# Sequence Changes in a Nanobody Facing the UPF0102 Protein UX39_C0002G0045

The target is the UPF0102 protein UX39_C0002G0045 from Candidatus Magasanikbacteria.

Target sequence: MAQGGNTKLTLGRWGEEQAAHYIRGLGFNVLERNFFARVGELDIVAQRHGVLNFFEVKTRRNASHGTHESVTAGKRHRFACAVRVYLQRRRVPHDHPCQCGVITVVGFPGGPCAITLWYLSTFDLTWF

Starting nanobody, numbered sequentially along the chain: EVQLVESGGGLVQAGGSLRLSCVASGINISNRYMAWYRQPPGNERDWVATIAGSSTIYADSVKGRFTVSRDNAKNTLYLQMNSLEPEDTATYYCWDFYDSIWGQGTLVTVSS

The predicted pose of the binder on its target:
């Protein structure tokens, strides 16, 4: 690999690559990445066992901060809106089996890398 | 041009069986994320079954009665429908995730 060419890799892009690799190891098939809509974005769209999965990736260098990034069911409005836009563009009826989650990546290129996956409740999705 | 063409629908008595076919062209369906949906008369389109790689999942209303499969050599997705009920009367559609494409549908009518 060219040593000097890696200055373009942001922590966020690195974290997304780690998240994608991580879920592939869990048996997910990554279908699409980096979907953008005016109201929000989806970092990873994947499937496992026929269930469509939407993930937001959160990347931090260190785990030593006082709080984890807090996610409440009612506060993820932009993510839920992006999922709705995605499903509409794909012409997918709302009863298609879907799940939404967050992947947290703690670390940096060449250093430690800790990854957790956790799912949002289906209640969050009924608001859109 | 990517196309999905459903066939195999028709009139069948309750308790009977039908096999629906969805022939794809312009894409290779091997390992693709695909599904069957149905639209009962005067109603919205309902999810029936999904196939992705070797995995299949089914709506509760058809589980144990319907089987989705594919024949890669014929580039065809199948829906085997057994123990049909009048409530299964609908136009059945094949769907492909990657190209966001629907077929034109095939009508299944189940008489009592």
């Amino acid at each position: 690999m060219a040593q000097g060419g890696n200055t373009k890799l942001t922590l966020g892009r690195w974290g997304e690559e780690q998240a994608a690799h991580y879920i592939r190891g869990l048996g997910f098939n990554v279908l699409e990445r980096n979907f953008f809509a005016r109201v929000g974005e989806l970092d990873i769209v994947a499937q496992r066992h026929g269930v469509l999965n939407f993930f937001e990736v959160k990347t931090r260098r260190n785990a030593s901060h006082g709080t984890h990034e807090s996610v409440t069911a009612g506060k993820r409005h932009r993510f839920a809106c992006a999922v709705r836009v995605y499903l509409q563009r794909r012409r997918v009826p709302h009863d298609h089996p879907c799940q939404c989650g967050v992947i947290t990546v703690v670390g940096f290129p060449g250093g430690p890398c800790a990854i957790t996956l956790w799912y949002l409740s289906t209640f969050d999705l009924t608001w859109f | 041009e990517v196309q999905l063409v459903e066939s195999g629908g028709g009139l069948v008595q309750a308790g009977g069986s039908l096999r629906l076919s969805c022939v794809a062209s312009g894409i290779n369906i091997s390992n693709r994320y695909m599904a069957w949906y149905r639209q009962p008369p005067g109603n919205e389109r309902d999810w029936v079954a999904t196939i992705a790689g070797s995995s299949t999942i089914y709506a509760d209303s058809v589980k144990g009665r319907f089987t989705v499969s594919r024949d890669n050599a014929k580039n065809t997705l199948y829906l085997q429908m057994n123990s049909l009920e009048p409530e299964d009367t609908a136009t059945y559609y094949c769907w492909d995730f990657y190209d966001s494409i629907w077929g034109q549908g095939t009508l299944v009518t189940v008489s009592s």

Every structure and every binding outcome described here is computed; none has been measured.

## CDR1 and CDR2 at the Gly50 loop

The first mutant carries two mutations, Tyr33Gln in CDR1 and Tyr98Phe in CDR3. With both in place, the binder appears, by prediction, to underperform the running best, here the starting design, by a wide margin. In that design, Tyr33 lies against the target's Leu31, Gln47, Gly50, Leu52 and His96, and its side chain hydrogen-bonds to His96 and to the backbone of Gly50. Tyr98 contributes a backbone hydrogen bond to the target's Arg90. The mutant's placement on the target is too uncertain for its new contacts to be read. Gln33 is polar but has no aromatic ring, which may cost it much of Tyr33's broad contact; the share owed to Phe98 is unknown. The starting design stays the running best.

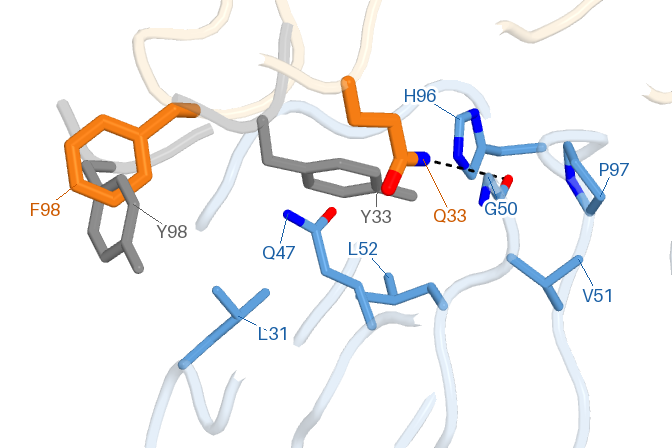
Close-up of Tyr33Gln and Tyr98Phe, with the old side chains in gray, the new ones in orange and target residues including Leu31, Gln47, Gly50 and His96 in blue. The close-ups each come from a single predicted structure, whose polar contacts are dashed; some don't hold up in repeat predictions, and the text doesn't count them.

The next mutant changes one CDR2 residue, Ile57Phe. This variant should, according to the model, bind the target far less tightly than the running best. Ile57 sits against Gly50 and Pro97, both in target loops. With Phe57 the model no longer settles on a reliable pose, so no replacement contacts can be described. Phenylalanine's larger, rigid ring may be hard to fit where isoleucine sat. The mutation is dropped.

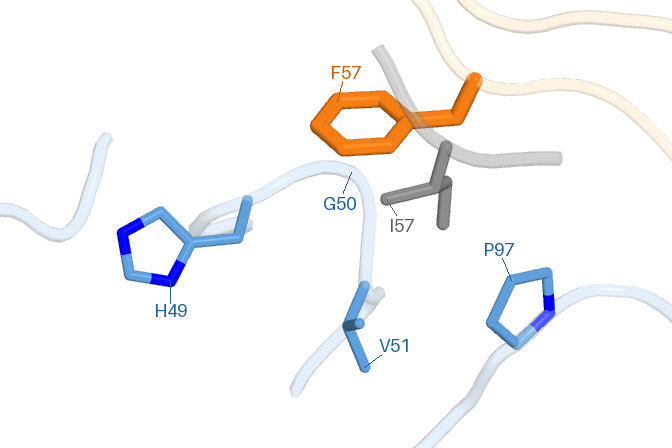
Close-up of Ile57Phe with the target's His49, Gly50, Val51 and Pro97.

Tyr33His is then combined with Thr50Leu in CDR2. The pair is predicted to be strongly unfavorable for binding. Before the change, Tyr33 makes the contacts already described, and Thr50 touches the target's Gly50. Afterwards, the complex is not predicted with confidence. Histidine is aromatic and polar but smaller than tyrosine, so it may cover less of the target; whether Leu50 also does harm cannot be separated here. Neither mutation is kept.

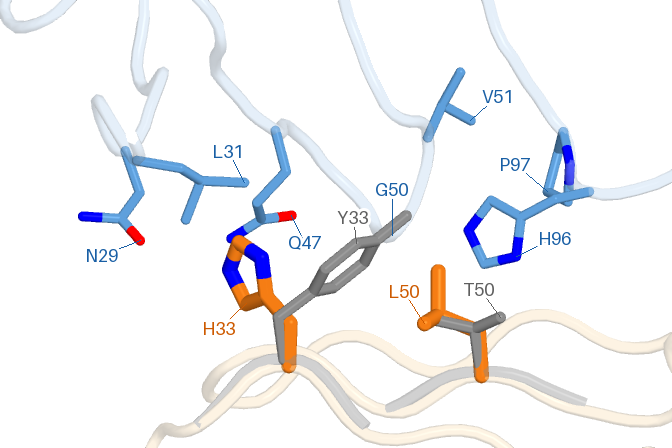
Close-up of Tyr33His and Thr50Leu, laid onto the earlier design's pose, with target residues including Leu31, Gln47, Gly50 and His96.

## CDR3 along the Arg90 segment

The following mutant carries Tyr98Lys alone. Our calculations indicate that this mutation favors complex formation with the target. The backbone hydrogen bond from position 98 to Arg90 is present before and after, and the lysine side chain shows no contact of its own. Nearby, the backbone of the binder's Ser100 gains a hydrogen bond to the target's Arg91. These contacts only partly explain the gain, particularly as lysine brings a positive charge to a segment already rich in arginine. Lys98 is carried forward in the new running best.

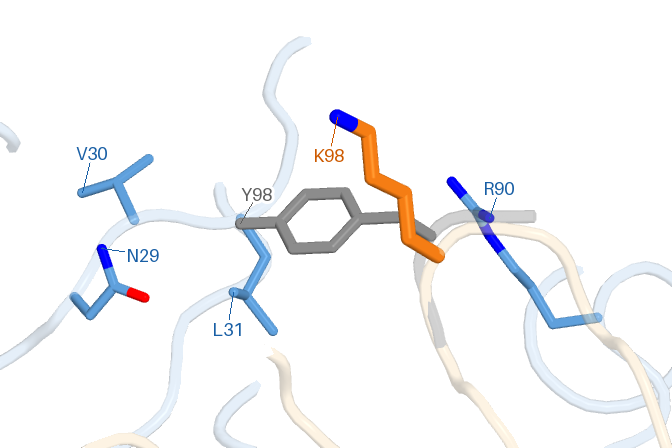
Close-up of Tyr98Lys with the target's Asn29, Val30, Leu31 and Arg90.

Next come Tyr33Arg and Phe97Tyr together. Following these mutations, the binder is predicted to bind the target much more weakly. In the running best, Tyr33 keeps its two side-chain hydrogen bonds and its contacts with Gln47, Gly50, Leu52 and His96. Phe97, in CDR3, lies against Leu31, Leu52, Tyr86 and Arg90, and its backbone hydrogen-bonds to Arg90. The mutant has no dependable pose from which to read what replaces them. Arg33 gives up the aromatic ring and adds a charge, a plausible cost, but Tyr97 may contribute too. The running best is unchanged.

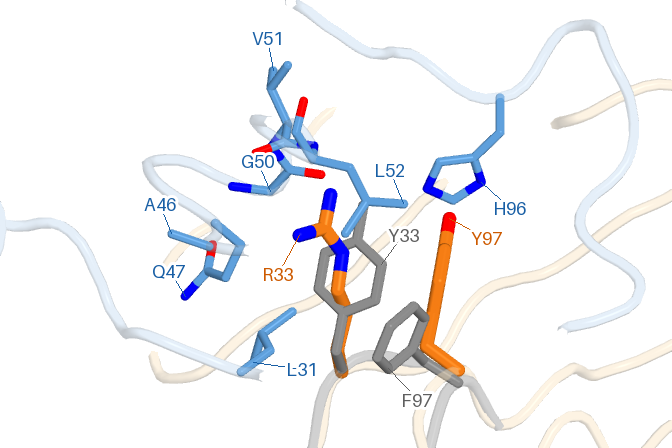
Close-up of Tyr33Arg and Phe97Tyr, laid onto the earlier design's pose, with target residues including Leu31, Gln47, Gly50, Leu52 and His96.

Phe97Tyr returns in the next mutant, now beside Ser100Tyr. A note on this pair: predicted binding goes down sharply. Ser100 is a small CDR3 residue that touches Arg90 and, through its backbone, hydrogen-bonds to Arg91. Once both positions are tyrosine, the model loses confidence in how the two proteins meet. Tyr100 is far bulkier than serine and may crowd this segment, while Tyr97 adds a polar hydroxyl beside Leu31 and Leu52. The two effects remain entangled, and neither mutation is retained.

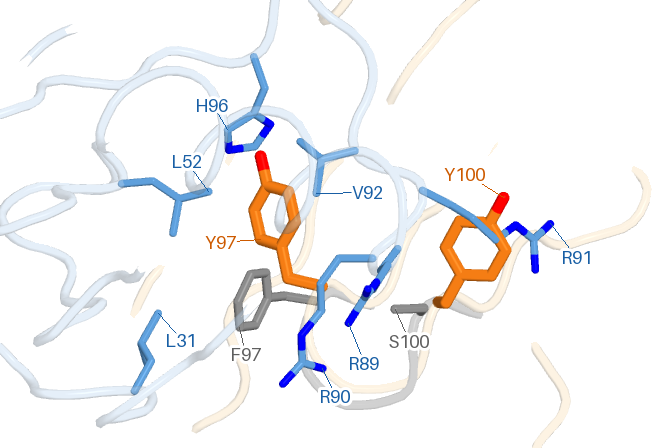
Close-up of Phe97Tyr and Ser100Tyr, laid onto the earlier design's pose, with target residues including Leu31, Leu52, Arg90 and Arg91.

Tyr33Trp and Phe97Gly are tried as another pair. With them in place, the binder appears in the calculations to fall far short of the running best. Trp33 keeps an aromatic group at the CDR1 position, whereas Gly97 removes the whole side chain that met Leu31, Leu52, Tyr86 and Arg90. No trustworthy set of new contacts emerges. Losing the nonpolar side chain at position 97 is a likely handicap, although the larger Trp33 cannot be cleared of blame. The running best stands.

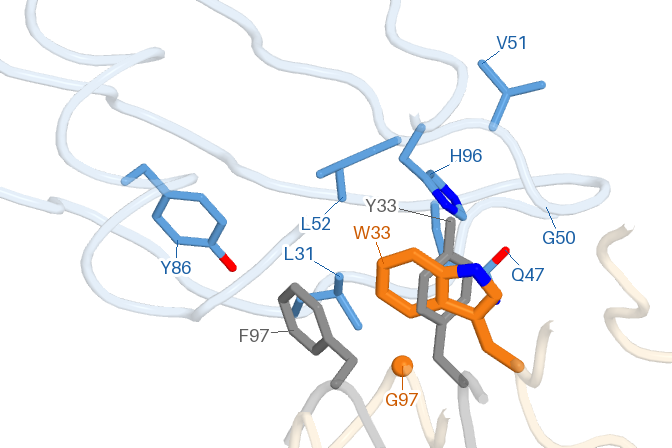
Close-up of Tyr33Trp and Phe97Gly with target residues including Leu31, Gln47, Gly50, Leu52 and Tyr86.

## CDR2 over the strand residues

Attention moves to CDR2 with Ala52Phe alone. This variant should, by prediction, bind the target about as well as the running best. Ala52 touches only Gln47; Phe52 reaches Asn29 and Leu31 as well, all three on target strands. The larger aromatic side chain evidently fits in the model, yet its extra contact brings no clear gain, perhaps because burying it has costs that a contact list does not show. The mutation is not carried forward from this mutant.

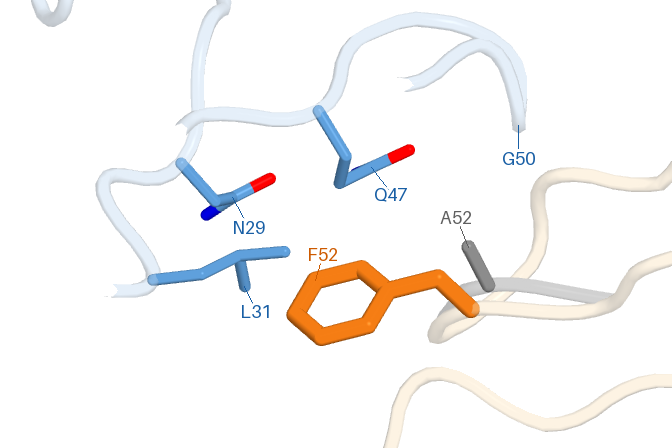
Close-up of Ala52Phe with the target's Asn29, Leu31, Gln47 and Gly50.

The next mutant joins Thr50Pro to Ala52Phe. Together they are predicted to be favorable for binding. Thr50 touches only Gly50, while Pro50 also meets His96 and Pro97. Phe52 again covers Asn29, Leu31 and Gln47. Tyr33 regains contact with Leu31, though Phe97 loses its backbone hydrogen bond to Arg90. Since Ala52Phe alone is about neutral, the gain seems to depend on Pro50, whose nonpolar ring suits Pro97; Thr50Pro without Phe52 is not tested. Both mutations enter the running best.

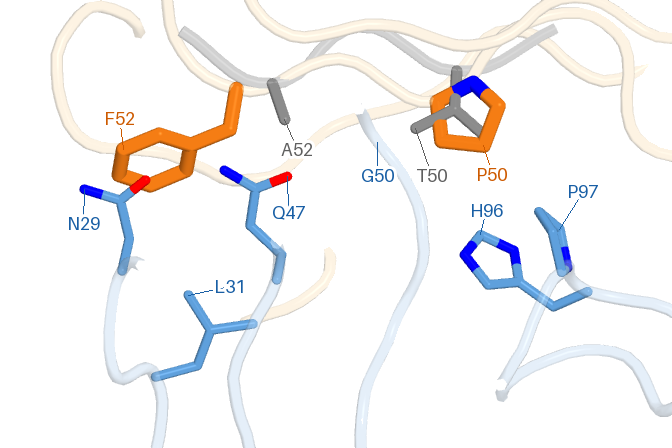
Close-up of Thr50Pro and Ala52Phe with the target's Asn29, Leu31, Gln47, Gly50, His96 and Pro97.

Ile57Arg follows as a single mutation. Our calculations indicate that it is roughly neutral toward complex formation with the target. Ile57 now lies against Gly50 and Val51; Arg57 touches Val51 and Pro97 instead, while neighboring Pro50 gives up its contact with Pro97. One contact is in effect traded for another. Arginine is long but flexible, which may be why it is accommodated here. With no clear advantage, Arg57 is left out and Ile57 remains.

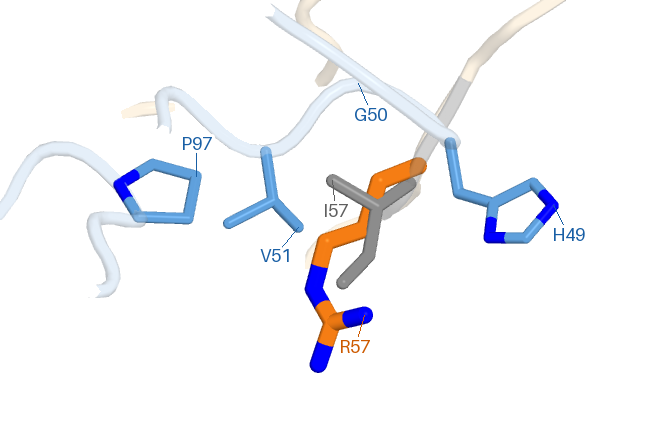
Close-up of Ile57Arg with the target's His49, Gly50, Val51 and Pro97.

## Across the three CDRs

Tyr33Phe is paired with Lys98Tyr, which restores the starting residue at position 98. Following these mutations, the binder is predicted to bind the target far more weakly. Phe33 keeps the aromatic ring but lacks the hydroxyl, so it cannot make the side-chain hydrogen bonds that Tyr33 forms with His96 and the backbone of Gly50. The resulting pose is too poorly defined to show what remains. Losing those bonds is a reasonable suspect, though the return of Tyr98 may share the cost. The running best keeps Tyr33 and Lys98.

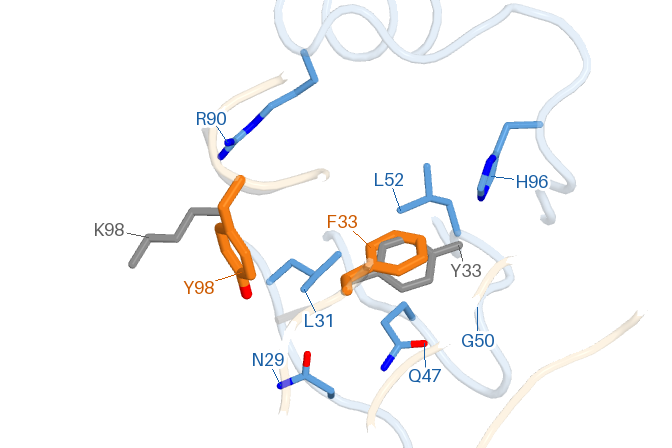
Close-up of Tyr33Phe and Lys98Tyr with target residues including Leu31, Gln47, Gly50, Arg90 and His96.

The next pair is Tyr33Leu in CDR1 and Ser55Asn in CDR2. A note on this mutant: predicted binding goes down, plainly but less drastically than in the mutants without a clear pose. Leu33 touches only Gly50 and Leu52, and both hydrogen bonds of Tyr33 disappear. Ser55 had hydrogen-bonded to the backbones of His49 and Gly50; Asn55 merely touches His49. The nonpolar leucine cannot replace tyrosine's polar contacts, which probably hurts, but the loss at position 55 may matter as well. Both mutations are set aside.

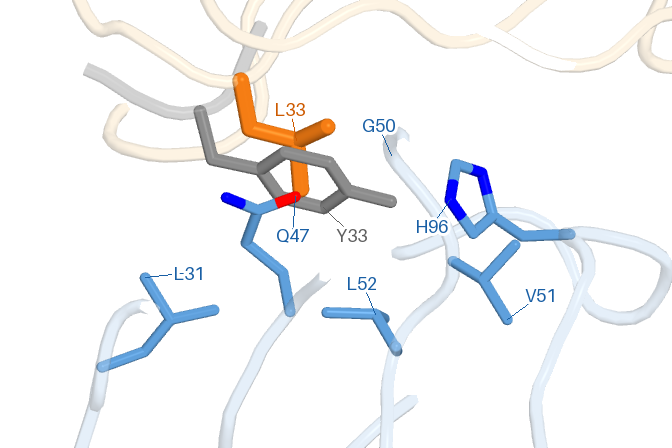
Close-up of Tyr33Leu with target residues including Leu31, Gln47, Gly50, Leu52 and His96.

Position 50 is revisited with Pro50Phe alone. With this mutation in place, the binder appears, in prediction, to underperform the running best by a large margin. Pro50 is compact and sits against Gly50, His96 and Pro97. Replacing it with phenylalanine leaves the model without a convincing arrangement of the complex. Phe50 is also nonpolar, so size is the likelier problem: the bulky ring may not fit where proline does. Pro50 stays.

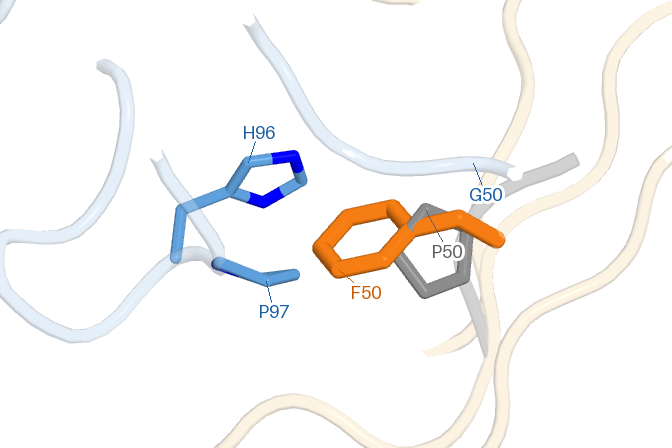
Close-up of Pro50Phe, laid onto the earlier design's pose, with the target's Gly50, His96 and Pro97.

Tyr33His reappears, this time with Ile57Leu. The variant should, by calculation, bind the target far less tightly than the running best. Here the contacts can be read: His33 retains the hydrogen bonds to His96 and the Gly50 backbone but loses touch with Leu31 and Gln47. Leu57 meets Pro97 rather than Gly50 and Val51, and Phe52 no longer reaches Leu31. The smaller ring of histidine may leave part of the strand surface uncovered, so hydrogen bonds alone do not seem sufficient. The contribution of Leu57 is unresolved, and neither change is adopted.

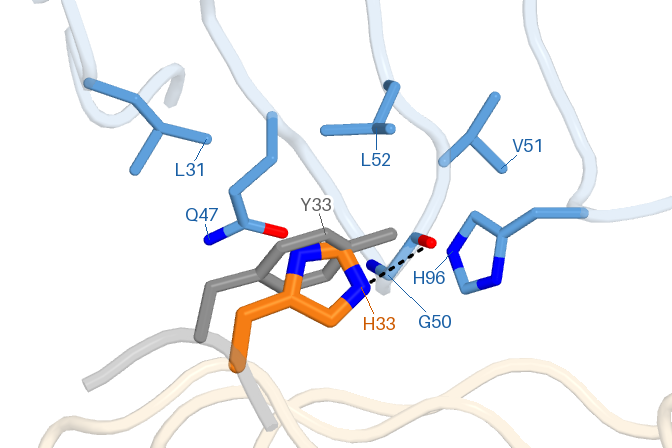
Close-up of Tyr33His with target residues including Leu31, Gln47, Gly50, Leu52 and His96.

Tyr33Met then tests the CDR1 position by itself. The mutation is predicted to be unfavorable for binding, by a plain margin. Met33 still touches Gln47, Gly50, Leu52 and His96, but the contact with Leu31 and both side-chain hydrogen bonds are gone. Methionine fills space without offering tyrosine's hydroxyl, which probably accounts for part of the loss. A new backbone hydrogen bond from the binder's Trp47 to Asp95 does not appear to compensate. Tyr33 is retained.

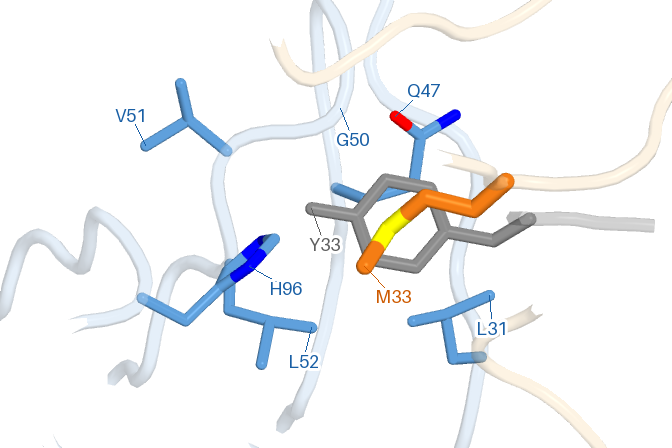
Close-up of Tyr33Met with target residues including Leu31, Gln47, Gly50, Leu52 and His96.

The last mutant combines Ser55Gln in CDR2 with Phe97Leu in CDR3. Our calculations indicate that the pair favors complex formation with the target. Gln55 hydrogen-bonds to Asn29, Gln47 and the backbone of His49, whereas Ser55 bonded only to the backbones of His49 and Gly50. Leu97 touches Arg90 but gives up Phe97's contacts with Leu31, Leu52, Tyr86 and Val92. Trp95 gains a side-chain hydrogen bond to the Arg90 backbone. The longer, polar Gln55 offers the more obvious benefit, but the two mutations are never separated. Both are carried forward.

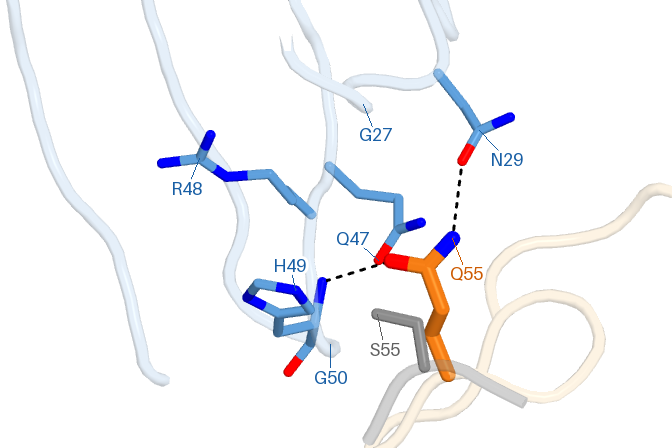
Close-up of Ser55Gln with target residues including Asn29, Gln47, His49 and Gly50.

This last mutant is the overall best, predicted to bind far better than the starting design. It carries Thr50Pro, Ala52Phe, Ser55Gln, Phe97Leu and Tyr98Lys.

Final sequence: EVQLVESGGGLVQAGGSLRLSCVASGINISNRYMAWYRQPPGNERDWVAPIFGSQTIYADSVKGRFTVSRDNAKNTLYLQMNSLEPEDTATYYCWDLKDSIWGQGTLVTVSS

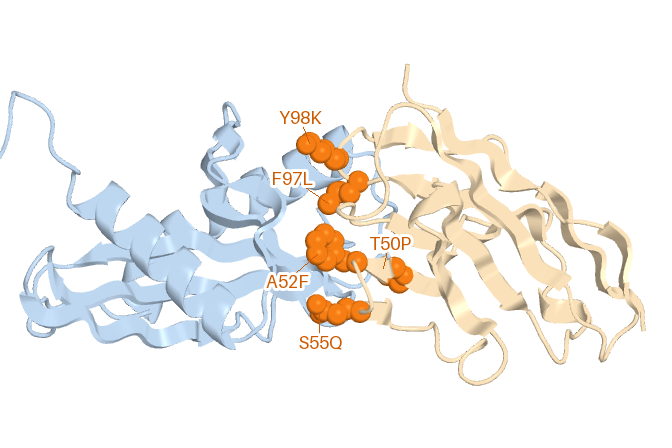
The whole final complex, with the target in pale blue, the binder in pale orange and the side chains that differ from the start shown as orange spheres.

## What this target wants from a binder

The predictions favor keeping Tyr33 at the center of the interface. It joins an aromatic surface over Leu31, Gln47, Gly50, Leu52 and His96 to hydrogen bonds with His96 and the Gly50 backbone. Every replacement tried there accompanies a loss, although only methionine is tested alone.

In CDR2, a compact, nonpolar proline at position 50 is favored beside His96 and Pro97, and phenylalanine is best avoided. Phe52 is accepted over Asn29, Leu31 and Gln47, but helps only in company with Pro50. At position 55, a side chain long and polar enough to reach Asn29 and Gln47 looks promising, with the reservation that Gln55 arrives together with Leu97. Position 57 tolerates isoleucine or arginine, but not phenylalanine.

In CDR3, lysine is preferred to tyrosine at position 98, for reasons the contacts leave largely open; in the final model it does not touch the target directly. Leucine is acceptable at position 97, while tyrosine and glycine appear only in losing pairs. Ser100 is best left small, since its one replacement, tyrosine, also belongs to a losing pair. Around these positions, Trp95 and the framework residues Tyr37, Trp47 and Trp102 complete the contact with the loop from Arg91 to Pro97, and none of them is varied here.